A helical surface that mixes aromatic, aliphatic and glycine residues, with charged side chains and loops at its edges, poses a double problem: a partner must fit an uneven nonpolar face while accommodating the polar groups around it. The DinB-like domain-containing protein from Flavobacterium presented such a site to a 64-residue minibinder. Every structure and every effect on binding described here was computed, not measured.

Target sequence: MDITFDITLSSRNNLLAILDTHSLEQLNEIPIGFSNNLIWNVAHVIVVQQMLLYHLSGLPMVIPDELVSRYKRGTRPEKNCTVEELVQIKEFLFSTLEHTKNDFMDGVFENYNAFTTTSGFTVKNVHDAARFNIFHEGVHMGIILQLKKRV

Starting binder sequence: MKSFFEKFFEFVSSEEKAYLFIVYLAYAYGDDDDDDDDDDLFQFFSNNDEAYDQAYEEFQRLLQ

Predicted structure:
Amino acid sequence: MDITFDITLSSRNNLLAILDTHSLEQLNEIPIGFSNNLIWNVAHVIVVQQMLLYHLSGLPMVIPDELVSRYKRGTRPEKNCTVEELVQIKEFLFSTLEHTKNDFMDGVFENYNAFTTTSGFTVKNVHDAARFNIFHEGVHMGIILQLKKRV
Amino acid sequence: MKSFFEKFFEFVSSEEKAYLFIVYLAYAYGDDDDDDDDDDLFQFFSNNDEAYDQAYEEFQRLLQ
Repeated sequence: MDITFDITLSSRNNLLAILDTHSLEQLNEIPIGFSNNLIWNVAHVIVVQQMLLYHLSGLPMVIPDELVSRYKRGTRPEKNCTVEELVQIKEFLFSTLEHTKNDFMDGVFENYNAFTTTSGFTVKNVHDAARFNIFHEGVHMGIILQLKKRV
Repeated sequence: MKSFFEKFFEFVSSEEKAYLFIVYLAYAYGDDDDDDDDDDLFQFFSNNDEAYDQAYEEFQRLLQ
């Protein structure tokens, strides 16, 4: 079993804890000096994991196109996340990870569209992408820890 | 000199510590206002071996 998925699960549990310990108002607040909020960072983690592993593998993502367009790189909160959307995001925290674990076990990932990050690291395959995703989730957790002090 | 990612993947034998180190770096040194913080953090530590080593020592002290 890949340790990478155990660490990703720990990350997703930490993100759920953020959602469960803050009110919807706090999750939607954009603190002074910030360009996004707690809920944006959580949903962004979900979207980017799907893009890194599925979109770059030429495979369909298992999240709605609206979630991608709202929370992908380069976006900002434009409308409040509703209670219904929050429930959906909580479900995706774990369903996207479980789906990915099953697809790795079933050998679904065959081809990967390699890319090079701005710092010069090349993500060559889906295994590298899963490890890069741990880094990305950690960055956004650190940002969340700053944001939560302001809400 | 080694890039931030090369140092990170040499750290791979304890992926849990690697995740926690990334959380620490983003919390302690990350910018506060856009979704490009991960690229800026990468560039800063990729170009500054002394800052990276100092941050790692601080992180290890926090672990125990």

Initially, the binder's second helix laid Tyr19, Ile22, Val23, Ala26 and Tyr27 along the target helix bearing Gly138 and Gly142. Binder Phe5 and Phe42 met an aromatic patch formed by target Phe121, Phe132 and Phe135, while an aspartate-rich stretch made salt bridges to target Arg73.

Round 1 changed isoleucine 22 to alanine in the second helix, with aspartate 32 to tyrosine and aspartate 34 to alanine in the following loop. Predicted binding was improved, and this variant became the parent sequence, the basis for further substitutions and comparisons. Ala22 kept the contacts with target Phe135, Gly138 and Val139. Tyr32 reached beyond target Phe34 to Ile143 and Gln146, and both new loop residues made backbone hydrogen bonds to target Ser35. Better seating of the loop may have contributed, although no substitution was isolated.

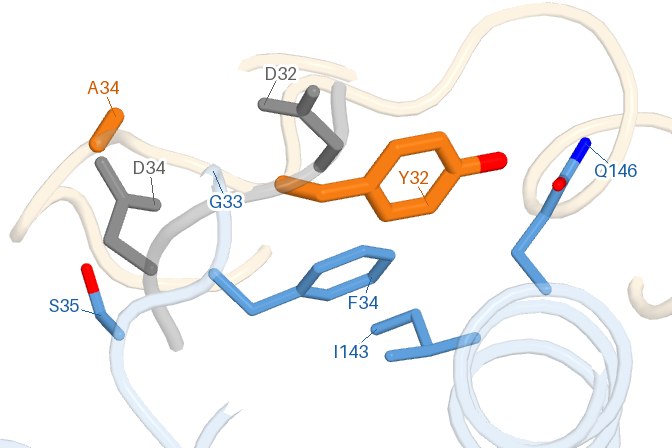
Aspartate 32 to tyrosine and aspartate 34 to alanine near target Phe34, Ser35, Ile143 and Gln146, with old side chains gray, new ones orange and target residues blue. The close-ups each come from a single predicted structure, whose polar contacts are dashed; the text follows the consensus of the predictions, so the two can differ.

Round 2 combined phenylalanine 5 to tyrosine, tyrosine 19 to serine, tyrosine 27 to arginine and phenylalanine 42 to glutamine. The variant came out far behind in the prediction and was discarded. It could not be placed reliably on the target. The original rings had covered the aromatic patch and target Ile7, Ile134 and Leu145, so lost nonpolar packing was a plausible cause.

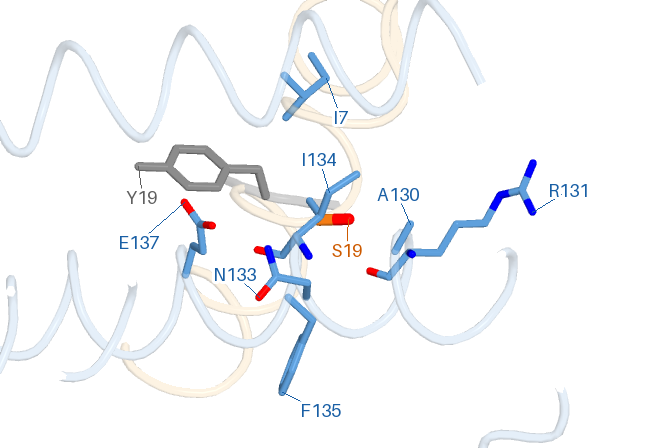
Tyrosine 19 to serine, with the variant laid onto the earlier pose beside target Ile7, Ile134 and Glu137.

In round 3, tyrosine 52 to phenylalanine gave a predicted gain and was kept. Neither ring, on the binder's fourth helix, touched the target consistently, so the contacts did not explain why removing the hydroxyl helped.

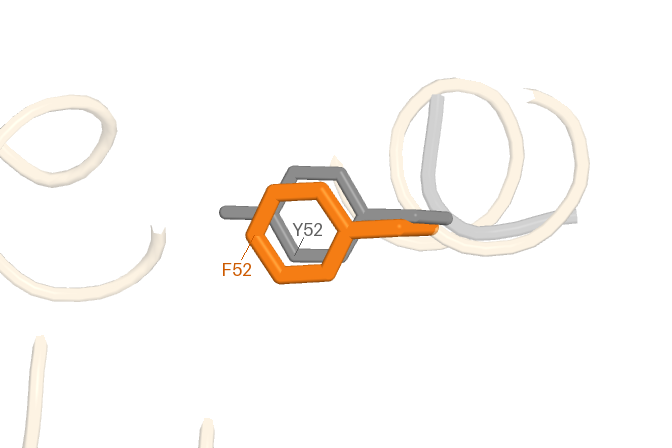
Tyrosine 52 to phenylalanine, with no target residue close enough to be drawn.

Round 4 changed phenylalanine 5 to asparagine, tyrosine 19 to phenylalanine, tyrosine 32 to asparagine and phenylalanine 42 to leucine. The set was computed to be unfavorable and was dropped. Asn5 only grazed the aromatic patch, and Leu42 lost target Ser119. Phe19 packed as before but, lacking a hydroxyl, gave up the hydrogen bond to target Asn14, while Asn32 retained only target Phe34. Any of these losses could have mattered.

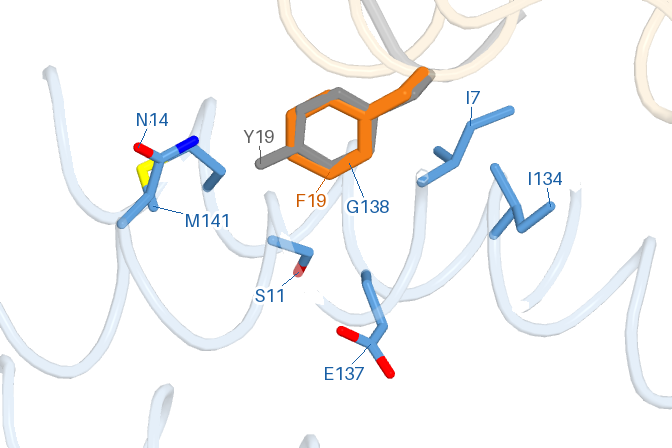
Tyrosine 19 to phenylalanine among target Ile7, Ser11, Asn14 and Ile134.

Round 5, serine 13 to glutamate, left predicted binding essentially unchanged, and the parent sequence stood. This binder loop position made no lasting contact with the target before or after, which suggested that the added charge had no partner there.

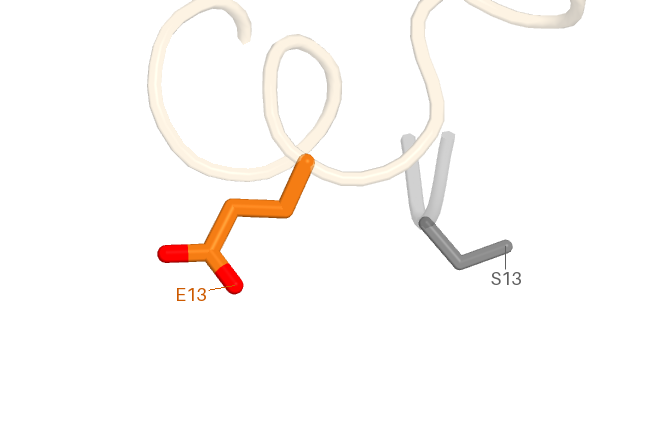
Serine 13 to glutamate, with the old binder laid onto the new pose and no target residue near enough to draw.

Round 6 changed aspartate 37 to valine in the third helix, producing a better predicted binder that was carried forward. The aspartate had merely brushed target Ile143, whereas valine packed against it. A branched hydrocarbon probably suited that neighbor better than a carboxylate, which is costly to withdraw from water.

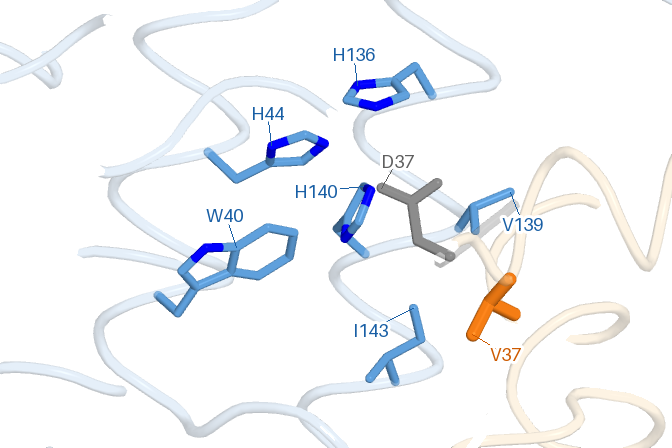
Aspartate 37 to valine near target Val139, His140 and Ile143.

Round 7 brought together serine 3 to threonine, phenylalanine 5 to leucine, phenylalanine 9 to tryptophan and phenylalanine 42 to tyrosine. The combination came out ahead in the prediction, and all four were retained. On the first helix, Leu5 preserved contact with the whole aromatic patch, and the larger Trp9 added target Phe121 to an existing contact with Arg131. Thr3 moved from target Phe121 to Ser119 and Gly120, while Tyr42 lost target Phe132. The patch may have been better covered overall, but no single substitution could be credited.

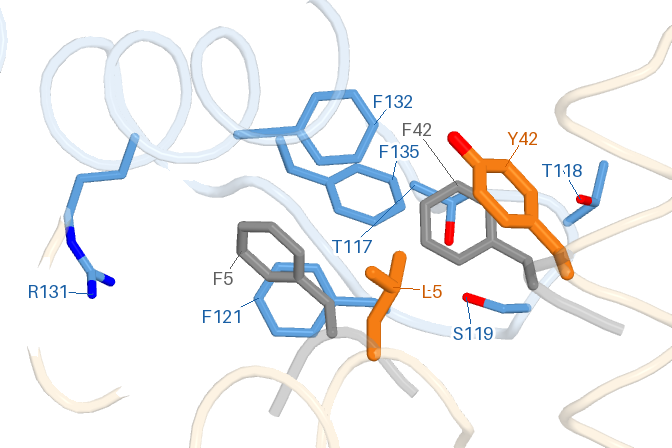
Phenylalanine 5 to leucine and phenylalanine 42 to tyrosine around target Ser119, Phe121, Phe132 and Phe135.

Round 8 tested glutamate 6 to arginine, glutamate 15 to glycine, valine 37 to alanine and aspartate 38 to alanine. A large predicted loss followed, and none was kept. Gly15, in the second helix, gave up the salt bridge to target Arg131 and contact with Ile134. Ala38 touched target Val139 but could not replace the hydrogen bonds to His136 and His140. Arg6 left target Phe121, although Ala37 still reached Ile143. Removing well-paired carboxylates probably accounted for part of the cost.

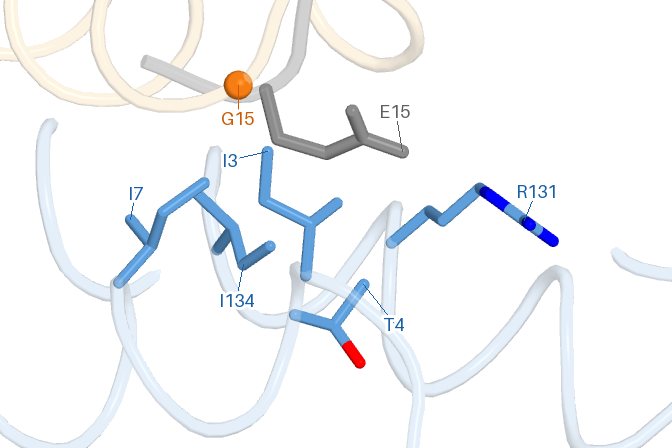
Glutamate 15 to glycine beside target Thr4, Ile7, Arg131 and Ile134.

With valine 23 to alanine in round 9, predicted binding was sharply reduced, so valine stayed. It had rested against target Gly138 and Met141; alanine held neither contact, and the binder shifted on the target. Because glycine has no side chain, the surface over it is recessed, and valine's two methyl groups apparently supplied the reach needed here.

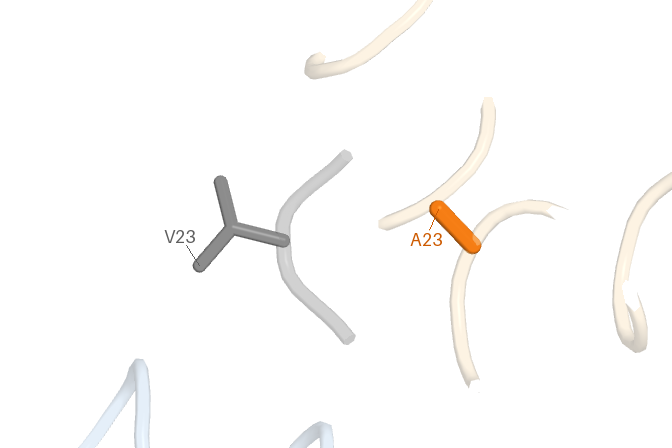
Valine 23 to alanine, with the old binder laid onto the new pose and no target residue near enough to draw.

Round 10 paired glycine 30 to alanine, in a loop, with arginine 61 to lysine, in the fourth helix. The pair was computed to be favorable and entered the parent sequence. Neither position engaged the target steadily. Binder Tyr32 gained a further backbone hydrogen bond to target Ser35, hinting at an indirect effect on the loop, but the cause remained uncertain.

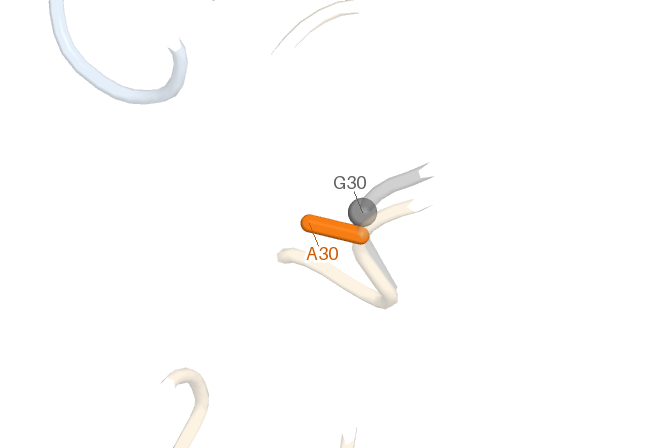
Glycine 30 to alanine, with no target residue close enough to be drawn.

Round 11 changed tyrosine 27 to histidine and aspartate 39 to glutamate. Predicted binding was about the same, and neither was adopted. Histidine, also a polar ring, reproduced tyrosine's packing against target Gly142, Leu145 and Gln146 and its hydrogen bonds to Gln146 and Lys149. The longer Glu39 kept target Thr118 and added a salt bridge to Arg73, with no evident net benefit to the pair.

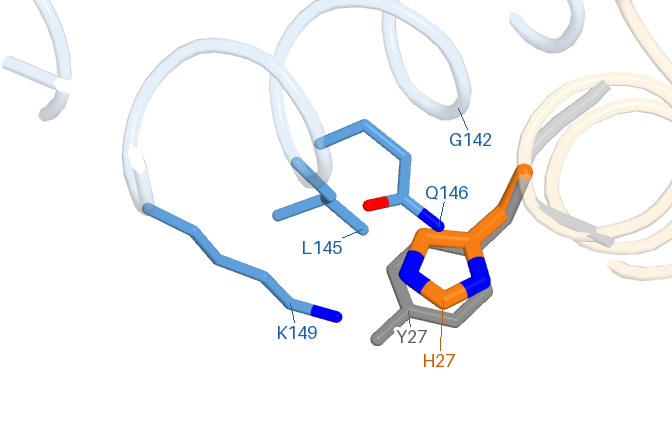
Tyrosine 27 to histidine beside target Gly142, Leu145, Gln146 and Lys149.

In round 12, leucine 5 to glutamate, aspartate 36 to glutamate and aspartate 39 to serine yielded a poorer predicted binder, which was set aside. Glu36 preserved the salt bridge to target Arg73, and Ser39 kept the hydrogen bond to Thr118 but no longer packed against it. Glu5 lost target Phe132 and Phe135, and nearby binder residues withdrew from Phe121. A charge against the aromatic patch was the likeliest liability, though it was not tested alone.

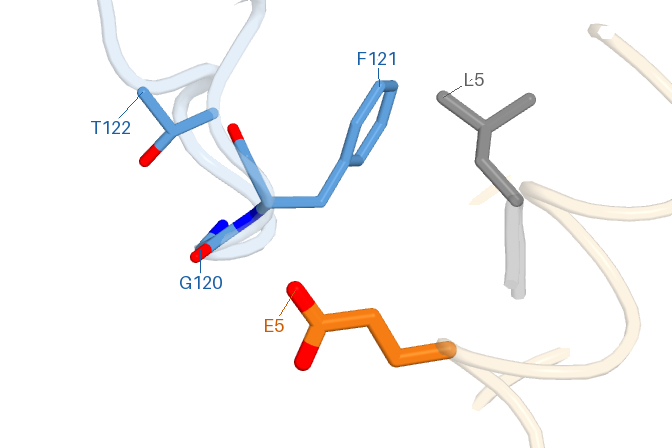
Leucine 5 to glutamate near target Gly120, Phe121 and Thr122, with the old binder laid onto the new pose.

Round 13 changed serine 46 to aspartate in the third helix. Predicted binding was improved, and the substitution was retained. Serine had scarcely reached target Ser119, whereas aspartate lay against it. The longer polar side chain may have fitted this loop better, even though binder Thr3 lost a contact with target Phe121.

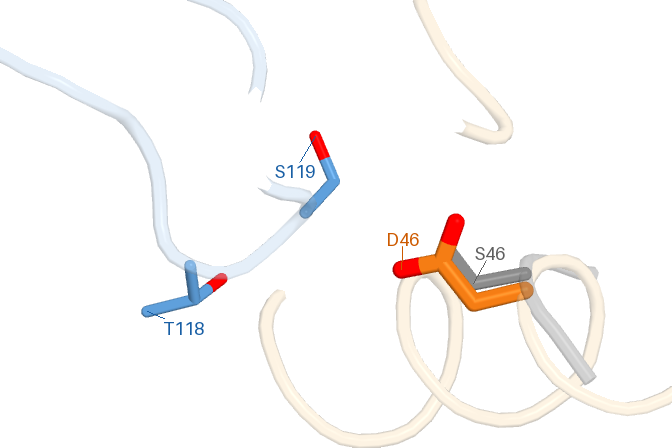
Serine 46 to aspartate beside target Thr118 and Ser119.

Alanine 22 to glycine, in round 14, was computed to be strongly unfavorable and was rejected. Packing against target Phe135 and Gly138 became marginal. Although some contacts formed elsewhere, binder Glu15 lost its hydrogen bond to the target Thr4 backbone and its salt bridge to Arg131. Isoleucine and alanine had both been accommodated, so the position seemed to need at least a methyl group; glycine's flexibility may also have weakened the helix.

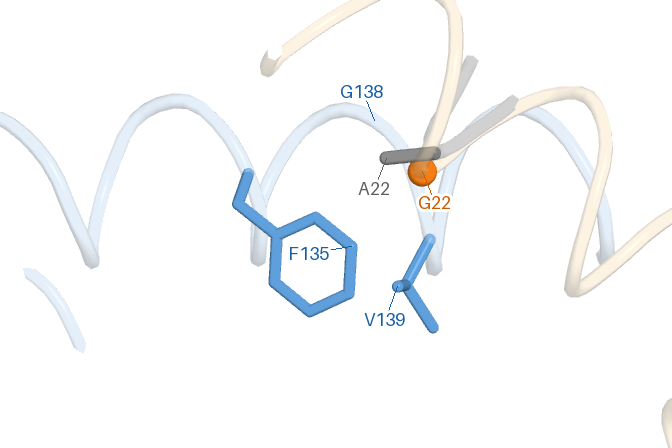
Alanine 22 to glycine opposite target Phe135, Gly138 and Val139.

Round 15 combined threonine 3 to tyrosine, glutamate 6 to phenylalanine, valine 23 to serine and alanine 26 to lysine. The predicted loss was large, and the parent sequence remained. No dependable arrangement of the complex emerged. Val23 had covered target Gly138 and Met141, and Ala26 had fitted against Val139 and Gly142. A hydroxyl and a long charged chain plausibly suited this close nonpolar fit poorly, but the other two substitutions could also have contributed.

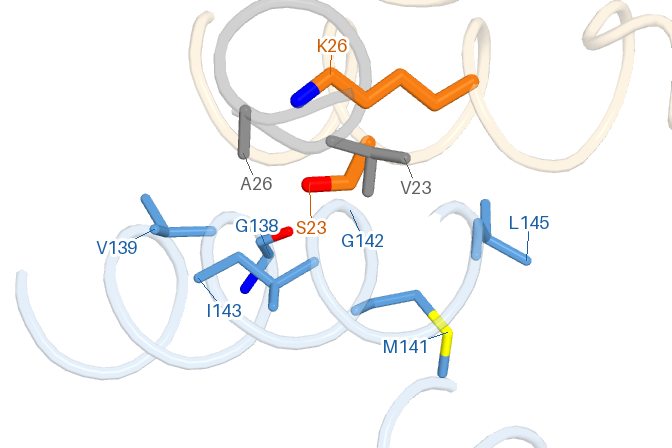
Valine 23 to serine and alanine 26 to lysine with target Gly138, Val139, Met141 and Gly142.

Round 16 changed glutamate 6 to aspartate, alanine 22 to serine, alanine 26 to asparagine and tyrosine 27 to histidine. The variant came out far behind in the prediction and was not kept. Its placement was too uncertain to assign contacts. Since His27 had been tolerated earlier, suspicion fell mainly on the polar replacements for the alanines facing target Phe135, Gly138, Val139 and Gly142.

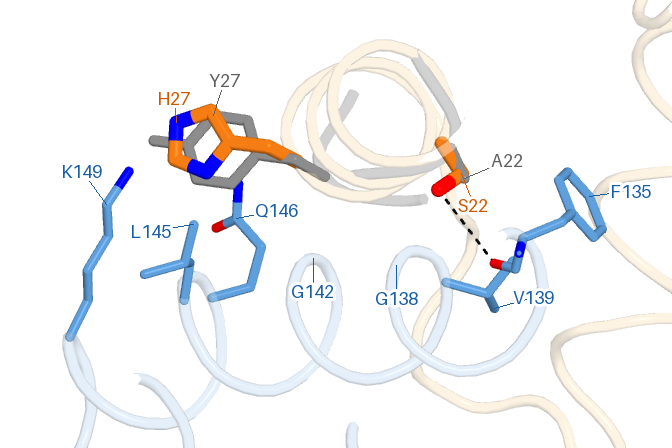
Tyrosine 27 to histidine and alanine 22 to serine with target Phe135, Gly138, Gln146 and Lys149.

The best design was the parent sequence left by round 13, which also carried the substitutions of rounds 1, 3, 6, 7 and 10. It was a far better predicted binder than the starting design.

Final binder sequence: MKTFLEKFWEFVSSEEKAYLFAVYLAYAYADYDADDVDDDLYQFFDNNDEAFDQAYEEFQKLLQ

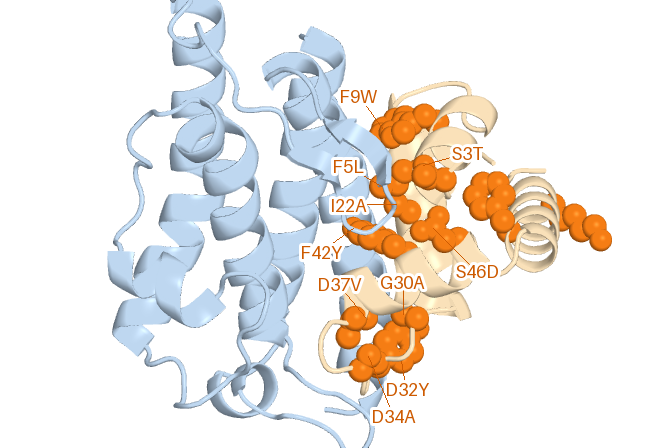
The whole final complex, with the target pale blue, the binder pale orange and side chains that differ from the start as orange spheres.

For this target, the predictions favored a binder helix fitted closely over target Gly138 and Gly142, with compact nonpolar Ala22, Val23 and Ala26 in the middle, Tyr19 at one end and a hydrogen-bonding ring at position 27. They also favored nonpolar cover on either side: binder Leu5 and Trp9 on the aromatic patch, with Tyr42 alongside, and Tyr32 and Val37 against target Ile143. Around this core, the preferred designs paired binder Glu15 with target Arg131, Asp38 with target His136 and His140, Asp36 and Asp39 with target Arg73, and Asp46 with target Ser119, while the binder's loop formed backbone hydrogen bonds to target Ser35.

The clearest predicted penalties came from trimming the binder's core, to glycine at position 22 or alanine at 23. Combined substitutions argued, less directly, against polar side chains at binder positions 5, 22, 23 and 26, against losing the rings at 19, 32 and 42, and against removing the carboxylates at 15 and 38.